User: Which surface of hydrogenase 1 maturation protease from Methanomicrobiales does this 85-residue minibinder cover?

Target: MQMNRICIIGCGNPLMGNDGAGLLVMRLLERRCPGVDCIDGGAGGFGLIPLMEEYDKVVIVDAMVGVGDHIGDVLVFETPPSRTLPACALHDIGIGEAVTIARELGYVGEVVTVGIEVGEIQAFSREVDPAVEEGIRVAREHILRILREWTHETGSKT

Starting binder: PSEEDKKEINKMTDKEKEELYEEAEKFLGPDGKQFYELYEEFKEFYRKLTSGKRILVREYQLQRNKKQNKKLKKKYKEKSGEDGQ

Backbone model:
């Protein structure tokens, strides 16, 4: 009845180990979610806004620092993170700020953010920490649950 | 995209599209620091865009991400495939 365009935006650099966790989650989902677009969000920032605007429901998945207690922890934010600290800004890349700008420009879509705690990112590391690999699997499961709820529109949700 | 968006995009010359992308590149460049410094300027830029031009900026951003990934792949191959012999 109502159009319901859904996407997953994966952020990060795939060649920087743990920093690529968001993209890796997205890639695990690319061929498993019919009717859902998977989009490379790059480093985030202003570029997220034109990517989001074509969709009614958006999941943004990204590596984060300082949001969880342990490396590999996965957090789901129904309100975009508002705790962009100077030290964490590069990994959050202003997701909350980008959503705020989109709202000011008239975007009304639903946005859920899935963060994977990576601790500090080491430059030029190609390896993904085993704890982050587990976080990637957990994030995928959270996203599948979100997508299932969005496509079924159950009345028992909230 | 709407039929009106498609018509607008099809009427634009390559030069007009290139000028749009050059302006957009100001905001799509380096992460972090530029984001916080250009916040208000980006809002003014983006607010003025028609729906069709926003579609072009989106497609430009997707292409930028592809090009960046290709450049990074070349950099790693050059570093790992360099003269270790």
């Amino acid at each position: 009845m109502q159009m319901n365009r859904i996407c997953i935006i994966g952020c990060g650099n795939p060649l920087m180990g743990n920093d690529g966790a968001g993209l890796l989650v997205m890639r695990l989902l690319e061929r498993r979610c019919p009717g859902v677009d998977c989009i490379d969000g790059g480093a985030g920032g202003f570029g997220l806004i034109p990517l989001m605007e074509e969709y009614d429901k958006v999941v943004i998945v990204d590596a984060m620092v300082g949001v969880g207690d342990h490396i590999g922890d996965v957090l789901v934010f129904e309100t975009p993170p508002s705790r962009t600290l100077p030290a964490c800004a590069l990994h959050d890349i202003g997701i909350g700020e980008a959503v705020t700008i989109a709202r000011e420009l008239g975007y009304v879509g639903e946005v859920v953010t899935v963060g994977i705690e990576v601790g500090e990112i080491q430059a030029f590391s190609r390896e993904v920490d085993p704890a982050v690999e587990e976080g990637i699997r957990v994030a995928r499961e959270h996203i599948l649950r979100i997508l299932r709820e969005w496509t079924h529109e159950t009345g028992s949700k909230t | 995209p709407s039929e009106e968006d498609k018509k607008e995009i099809n009427k634009m010359t390559d030069k007009e599209k290139e000028e749009l992308y050059e302006e957009a590149e100001k905001f799509l460049g380096p992460d972090g620091k530029q984001f916080y410094e250009l916040y208000e300027e980006f809002k003014e830029f983006y607010r003025k865009l028609t729906s069709g031009k926003r579609i072009l900026v989106r497609e430009y951003q997707l292409q930028r991400n592809k090009k960046q990934n290709k450049k990074l792949k070349k950099k790693y191959k050059e570093k790992s495939g360099e003269d270790g012999q």

Expert: It covers a largely hydrophobic patch around target F46, I49, P50, L51, I101 and L105, bordered by acidic D40, E53, E97 and E104. The binder's third and fourth helices supply most contacts. All structures and binding outcomes here are predictions from modelled complexes, not measurements. Each step is compared with the incumbent, the best design so far.

User: What do Y39A, K43N and R58Y do?

Expert: Predicted affinity is far lower. In the starting binder, Y39 and K43 touch target I101, K43 pairs with target E104, and R58 hydrogen-bonds to target Y55. The variant has no reliable placement, so losing these contacts is only a plausible explanation.

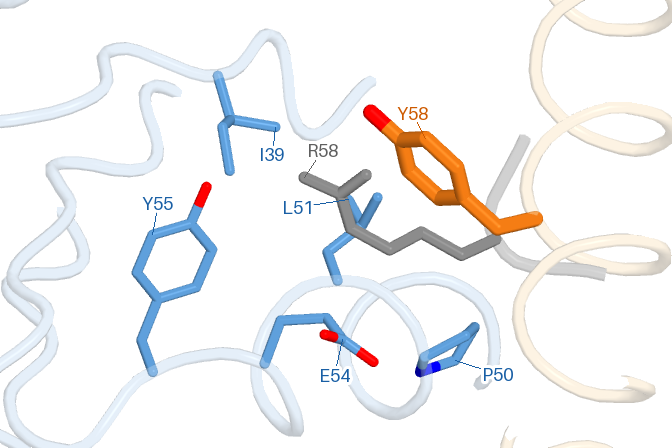
R58Y near target P50, L51, E54 and Y55, with the old side chain gray, the new orange and target residues blue. Only one of the repeated predictions is pictured each time, with dashes for its possible hydrogen bonds; only those that persist from model to model count as bonds in the text.

User: And Y39Q with G84P?

Expert: The predicted effect is strongly positive, and this becomes the incumbent. Glutamine in the third helix keeps tyrosine's contact with target I101 and adds F46. Proline in the tail meets target L15, where glycine had no steady partner, and may restrain the loop. Either mutation could be responsible.

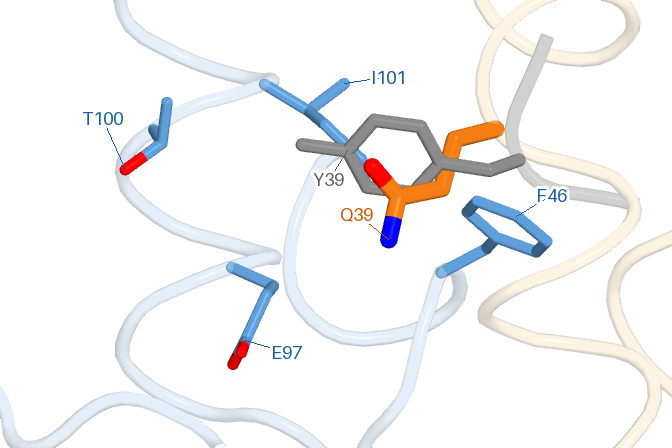
Y39Q beside target F46 and I101.

User: What about N65I and K75E?

Expert: The modelled interaction gets much weaker. In the fourth helix, isoleucine cannot make asparagine's hydrogen bond to the backbone of target D40, while binder K75 has no steady contact to lose. Without a dependable complex, the cause stays open.

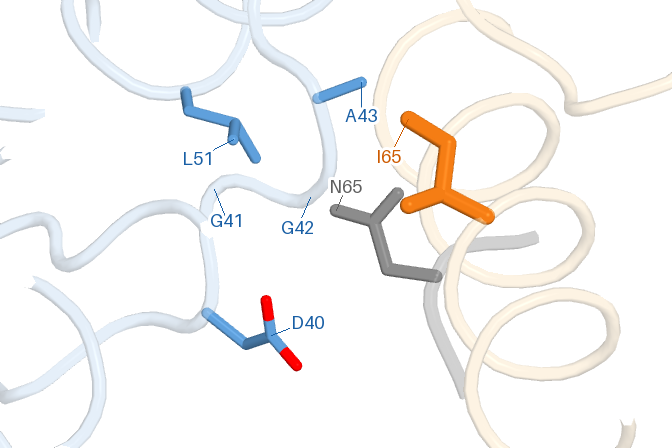
N65I near target D40, G41 and G42.

User: How does Y36R fare?

Expert: Predicted affinity is about unchanged, so the incumbent stays. Tyrosine rests against target R83 and E97; arginine forms a salt bridge with E97 and hydrogen-bonds to the target backbone at L90 and D92. Binder F35, Y46 and L72 each lose a contact, perhaps offsetting the new bonds.

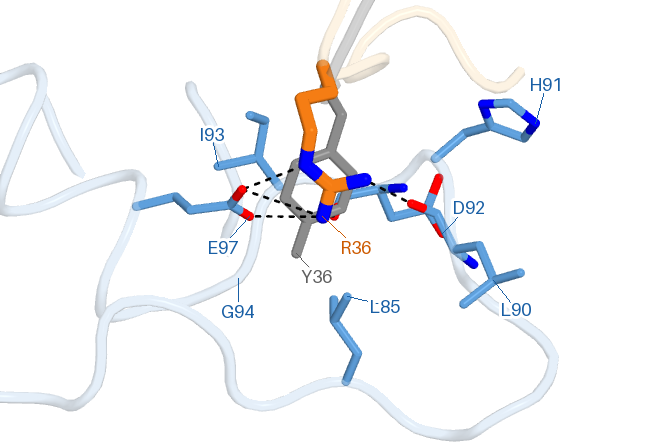
Y36R among target L90, H91, D92 and E97.

User: What happens with Y36I and N65I?

Expert: The pair is computed to be highly unfavorable, with no trustworthy placement. Isoleucine may not reach target R83 and E97 as tyrosine does, and the asparagine that bonds to target D40 is again removed.

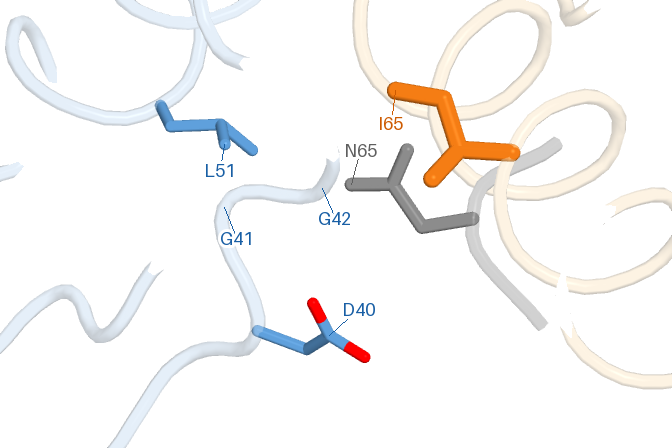
N65I beside target D40, G41, G42 and L51.

User: And Q61A with N65I?

Expert: Predicted affinity decreases sharply. Binder Q61 lies against target G47 and L51, one helical turn from binder N65. Shortening one and removing the other's amide could loosen this stretch, though the variant's position is too uncertain to show it.

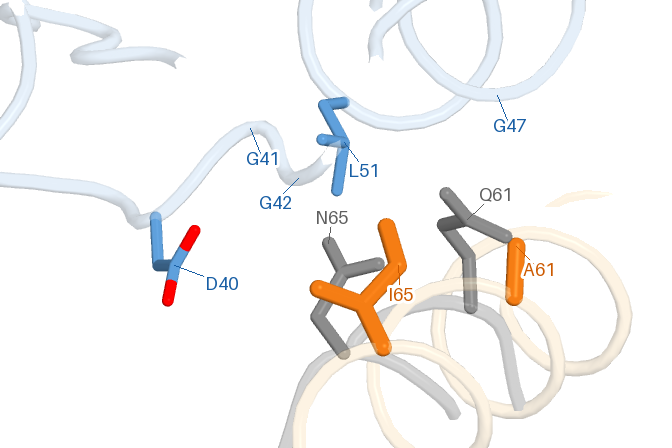
N65I and Q61A near target D40, G47 and L51.

User: What about Y36I, N65I and K73E together?

Expert: The predicted effect is strongly negative, and no clear binding arrangement emerges. The additional mutation replaces a lysine touching target L15. The other two already fare poorly together, so this says little about glutamate itself.

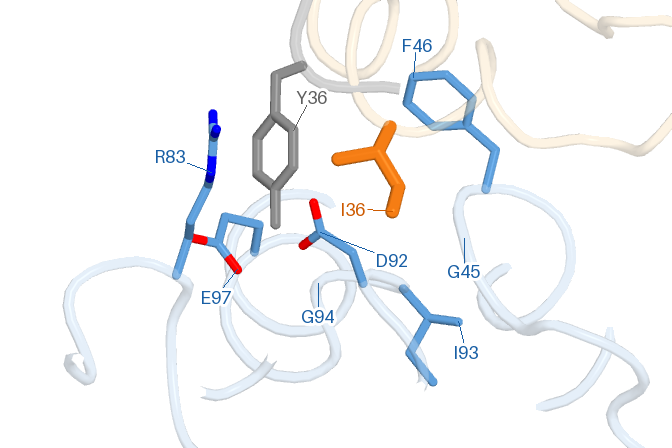
Y36I near target R83, I93 and E97.

User: How do F27Y, F42I and Y46R compare?

Expert: Predicted affinity is much lower. Binder F27 and F42 both contact target F46, while binder Y46 covers target I49, P50 and L105 and hydrogen-bonds to E53. Adding a hydroxyl and replacing two rings probably disrupts this hydrophobic fit, but there is no reliable structure, and no mutation can be singled out.

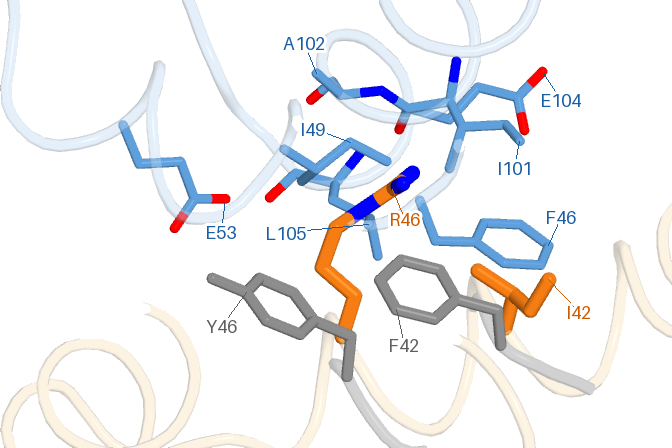
Y46R and F42I among target F46, I49, E53 and L105.

User: What do N65I, L72N and Q85N give?

Expert: Predicted affinity increases, and all three carry forward. Binder I65 trades the hydrogen bond for packing against target D40, G41 and G42, where the glycines may leave room for a branched side chain. Binder N72 only grazes target N13, which leucine rested on, and N85 brushes target R126. Binder Y76 also gains target L15 and S125. Given the earlier steps, the value of N65I seems to depend on its companions, for reasons the contacts leave unclear.

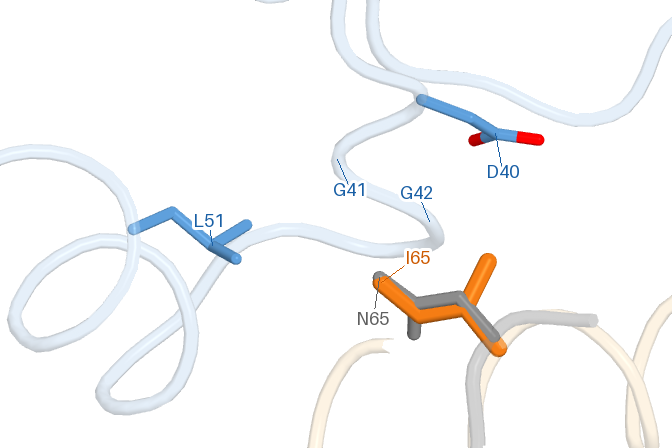
N65I against target D40, G41 and G42.

User: And P30A alone?

Expert: The modelled interaction gets stronger, making this the incumbent. Proline in this binder loop has no steady contact, whereas alanine touches target F46. Binder F35 also picks up target G45, G94 and E97. Removing proline's constraint may let the region settle around the target's aromatic ring.

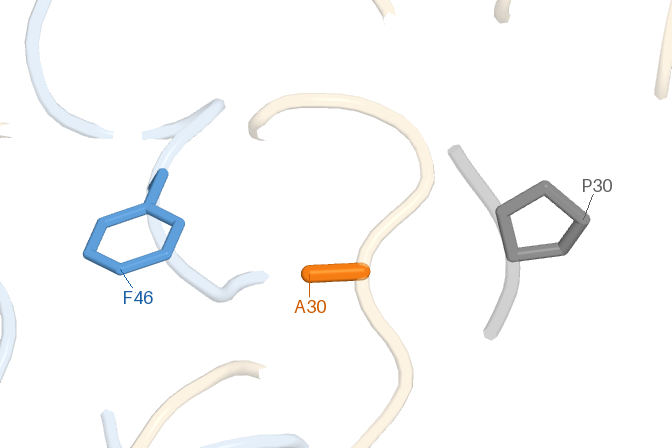
P30A beside target F46.

User: What about L28M and F42A?

Expert: They are computed to be very unfavorable, leaving the binder's position unresolved. Binder L28 only skims the target, but F42 contacts target F46, I49, I101 and L105. A cavity left by that ring is the likelier cause, although this step does not isolate it.

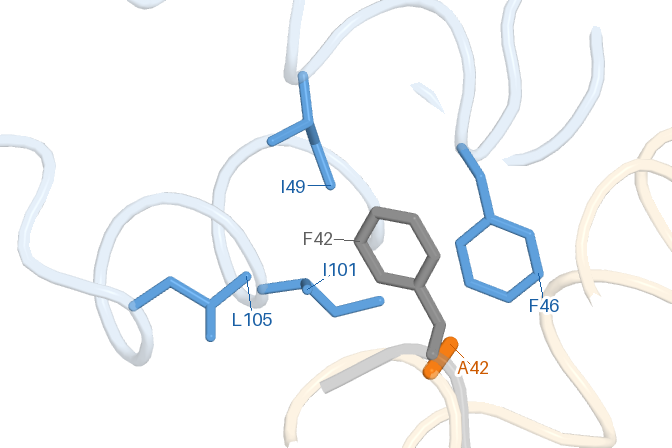
F42A among target F46, I49, I101 and L105.

User: What does K43N do by itself?

Expert: Predicted affinity decreases steeply. Lysine lies along target I101 and L105 and forms a salt bridge with E104. No dependable complex results, presumably because short, neutral asparagine supplies neither reach nor charge. This mutation may also account for the first step's result.

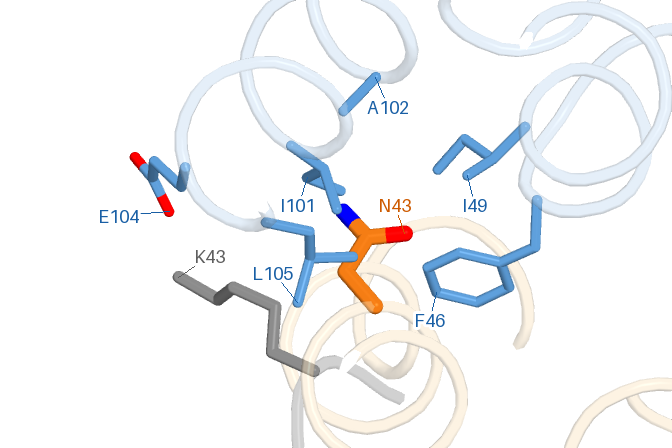
K43N near target I101, E104 and L105.

User: And K75E by itself?

Expert: The predicted effect is roughly neutral, and lysine stays. In this incumbent it touches target F124, as does glutamate, suggesting that charge matters little for that contact.

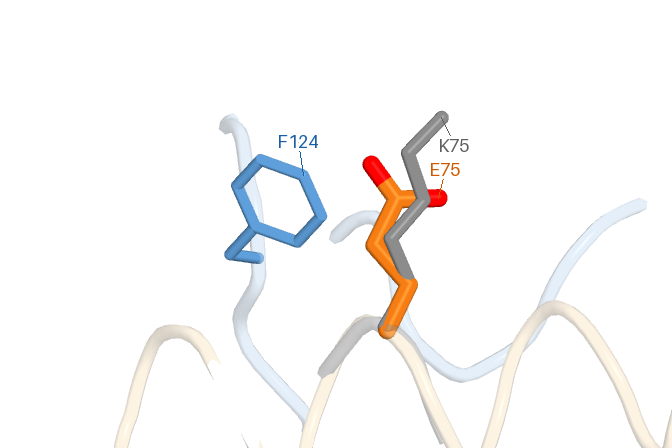
K75E beside target F124.

User: How about F35A, Q39N and Y76D?

Expert: The modelled interaction gets far weaker, with no credible placement. Binder F35 spans target G45, F46 and several residues from I93 to I101; binder Q39 touches target F46 and I101; binder Y76 meets target L15, F124 and R126. Shrinking all three probably strips packing from both helices.

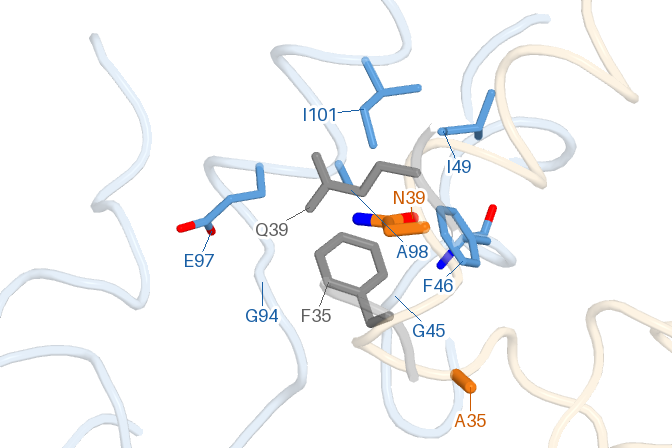
F35A and Q39N near target F46, E97 and I101.

User: What follows from Q39Y, Y76F and K79E?

Expert: Predicted affinity hardly moves, so none is kept. The restored tyrosine holds target I101 but loses F46. Phenylalanine retains target L15 and F124, and glutamate touches F124 as lysine does. Glutamine thus looks dispensable here, hinting that G84P contributes to the earlier gain, though opposing effects could be cancelling.

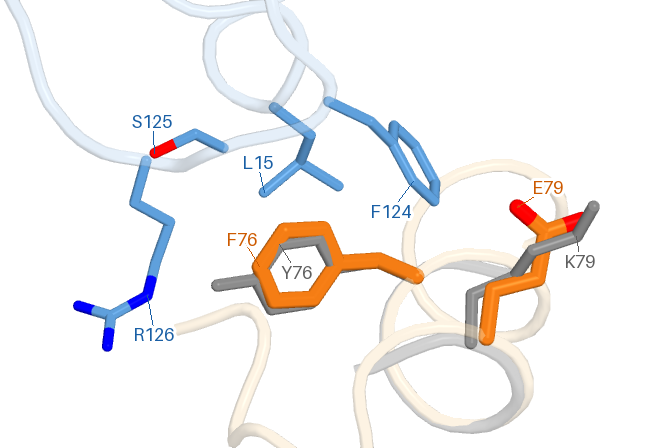
Y76F and K79E near target L15, F124, S125 and R126.

User: And L28S with F35R?

Expert: The predicted effect is negative. Serine loses leucine's faint contacts. Arginine keeps target F46 and I93 and adds D92, but gives up phenylalanine's contacts with G45, G94, E97, A98 and I101. Binder A30 also leaves target F46. A flexible, charged chain seems a poor substitute for a ring there, although serine may share responsibility.

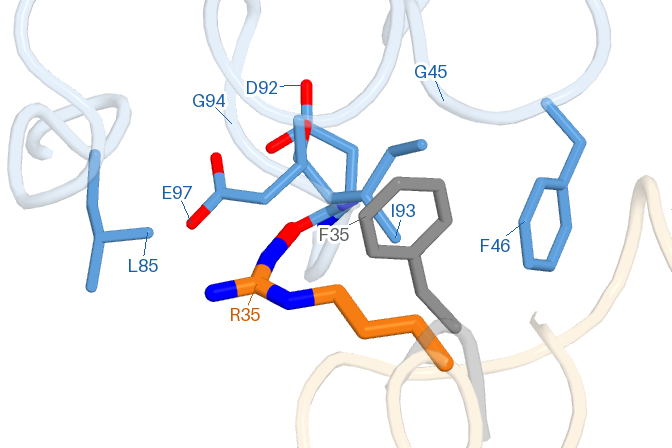
F35R among target F46, D92, I93 and E97.

User: What about R54H, K75Y and N85D?

Expert: The modelled interaction stays about as strong, and the incumbent remains. Histidine replaces arginine's salt bridge to target E53 with a hydrogen bond, tyrosine keeps the contact with target F124, and aspartate, like asparagine, scarcely reaches target R126. These positions appear tolerant.

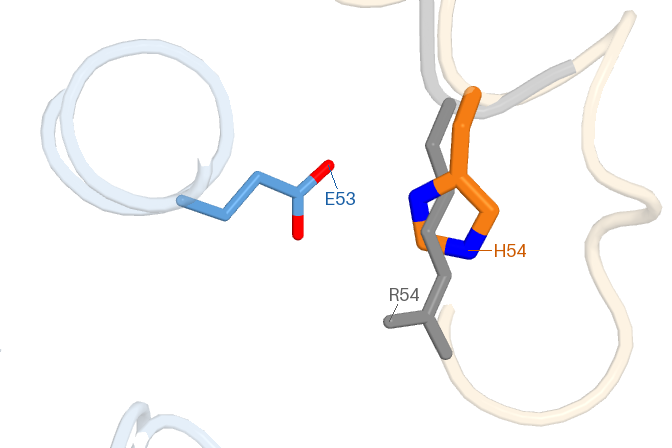
R54H beside target E53.

User: Which design is best overall?

Expert: It carries P30A, Y39Q, N65I, L72N, G84P and Q85N, and its predicted affinity is far higher than the starting binder's, with a confidently modelled interface.

Final binder: PSEEDKKEINKMTDKEKEELYEEAEKFLGADGKQFYELQEEFKEFYRKLTSGKRILVREYQLQRIKKQNKKNKKKYKEKSGEDPN

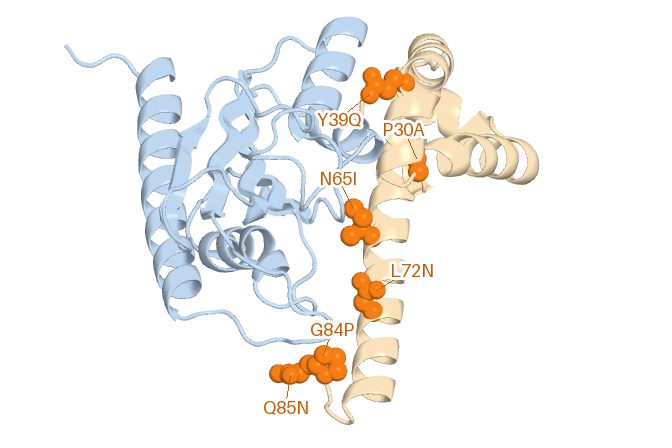
The whole final complex, with the target pale blue, the binder pale orange and side chains that differ from the start as orange spheres.

User: What does this target want from a binder?

Expert: The predictions favor aromatic side chains at binder positions 35, 42 and 46, covering the hydrophobic patch around target F46, I49 and I101, although that evidence comes from combined mutations. Single mutations support alanine over proline at binder position 30, beside target F46, and a long, positive lysine at binder position 43, reaching target E104.

Further along the binder, they favor a ring at 76 and probably proline at 84, both against target L15. Isoleucine at 65 is favorable in the company of L72N and Q85N, but every combination lacking those two fares poorly. Binder positions 54, 75, 79 and 85 accept the alternatives tried.

The changes to avoid, by these predictions, are shrinking or charging the central aromatics and replacing binder K43 with a short, neutral residue. Extra polar bonds alone, as with Y36R, need not raise predicted affinity.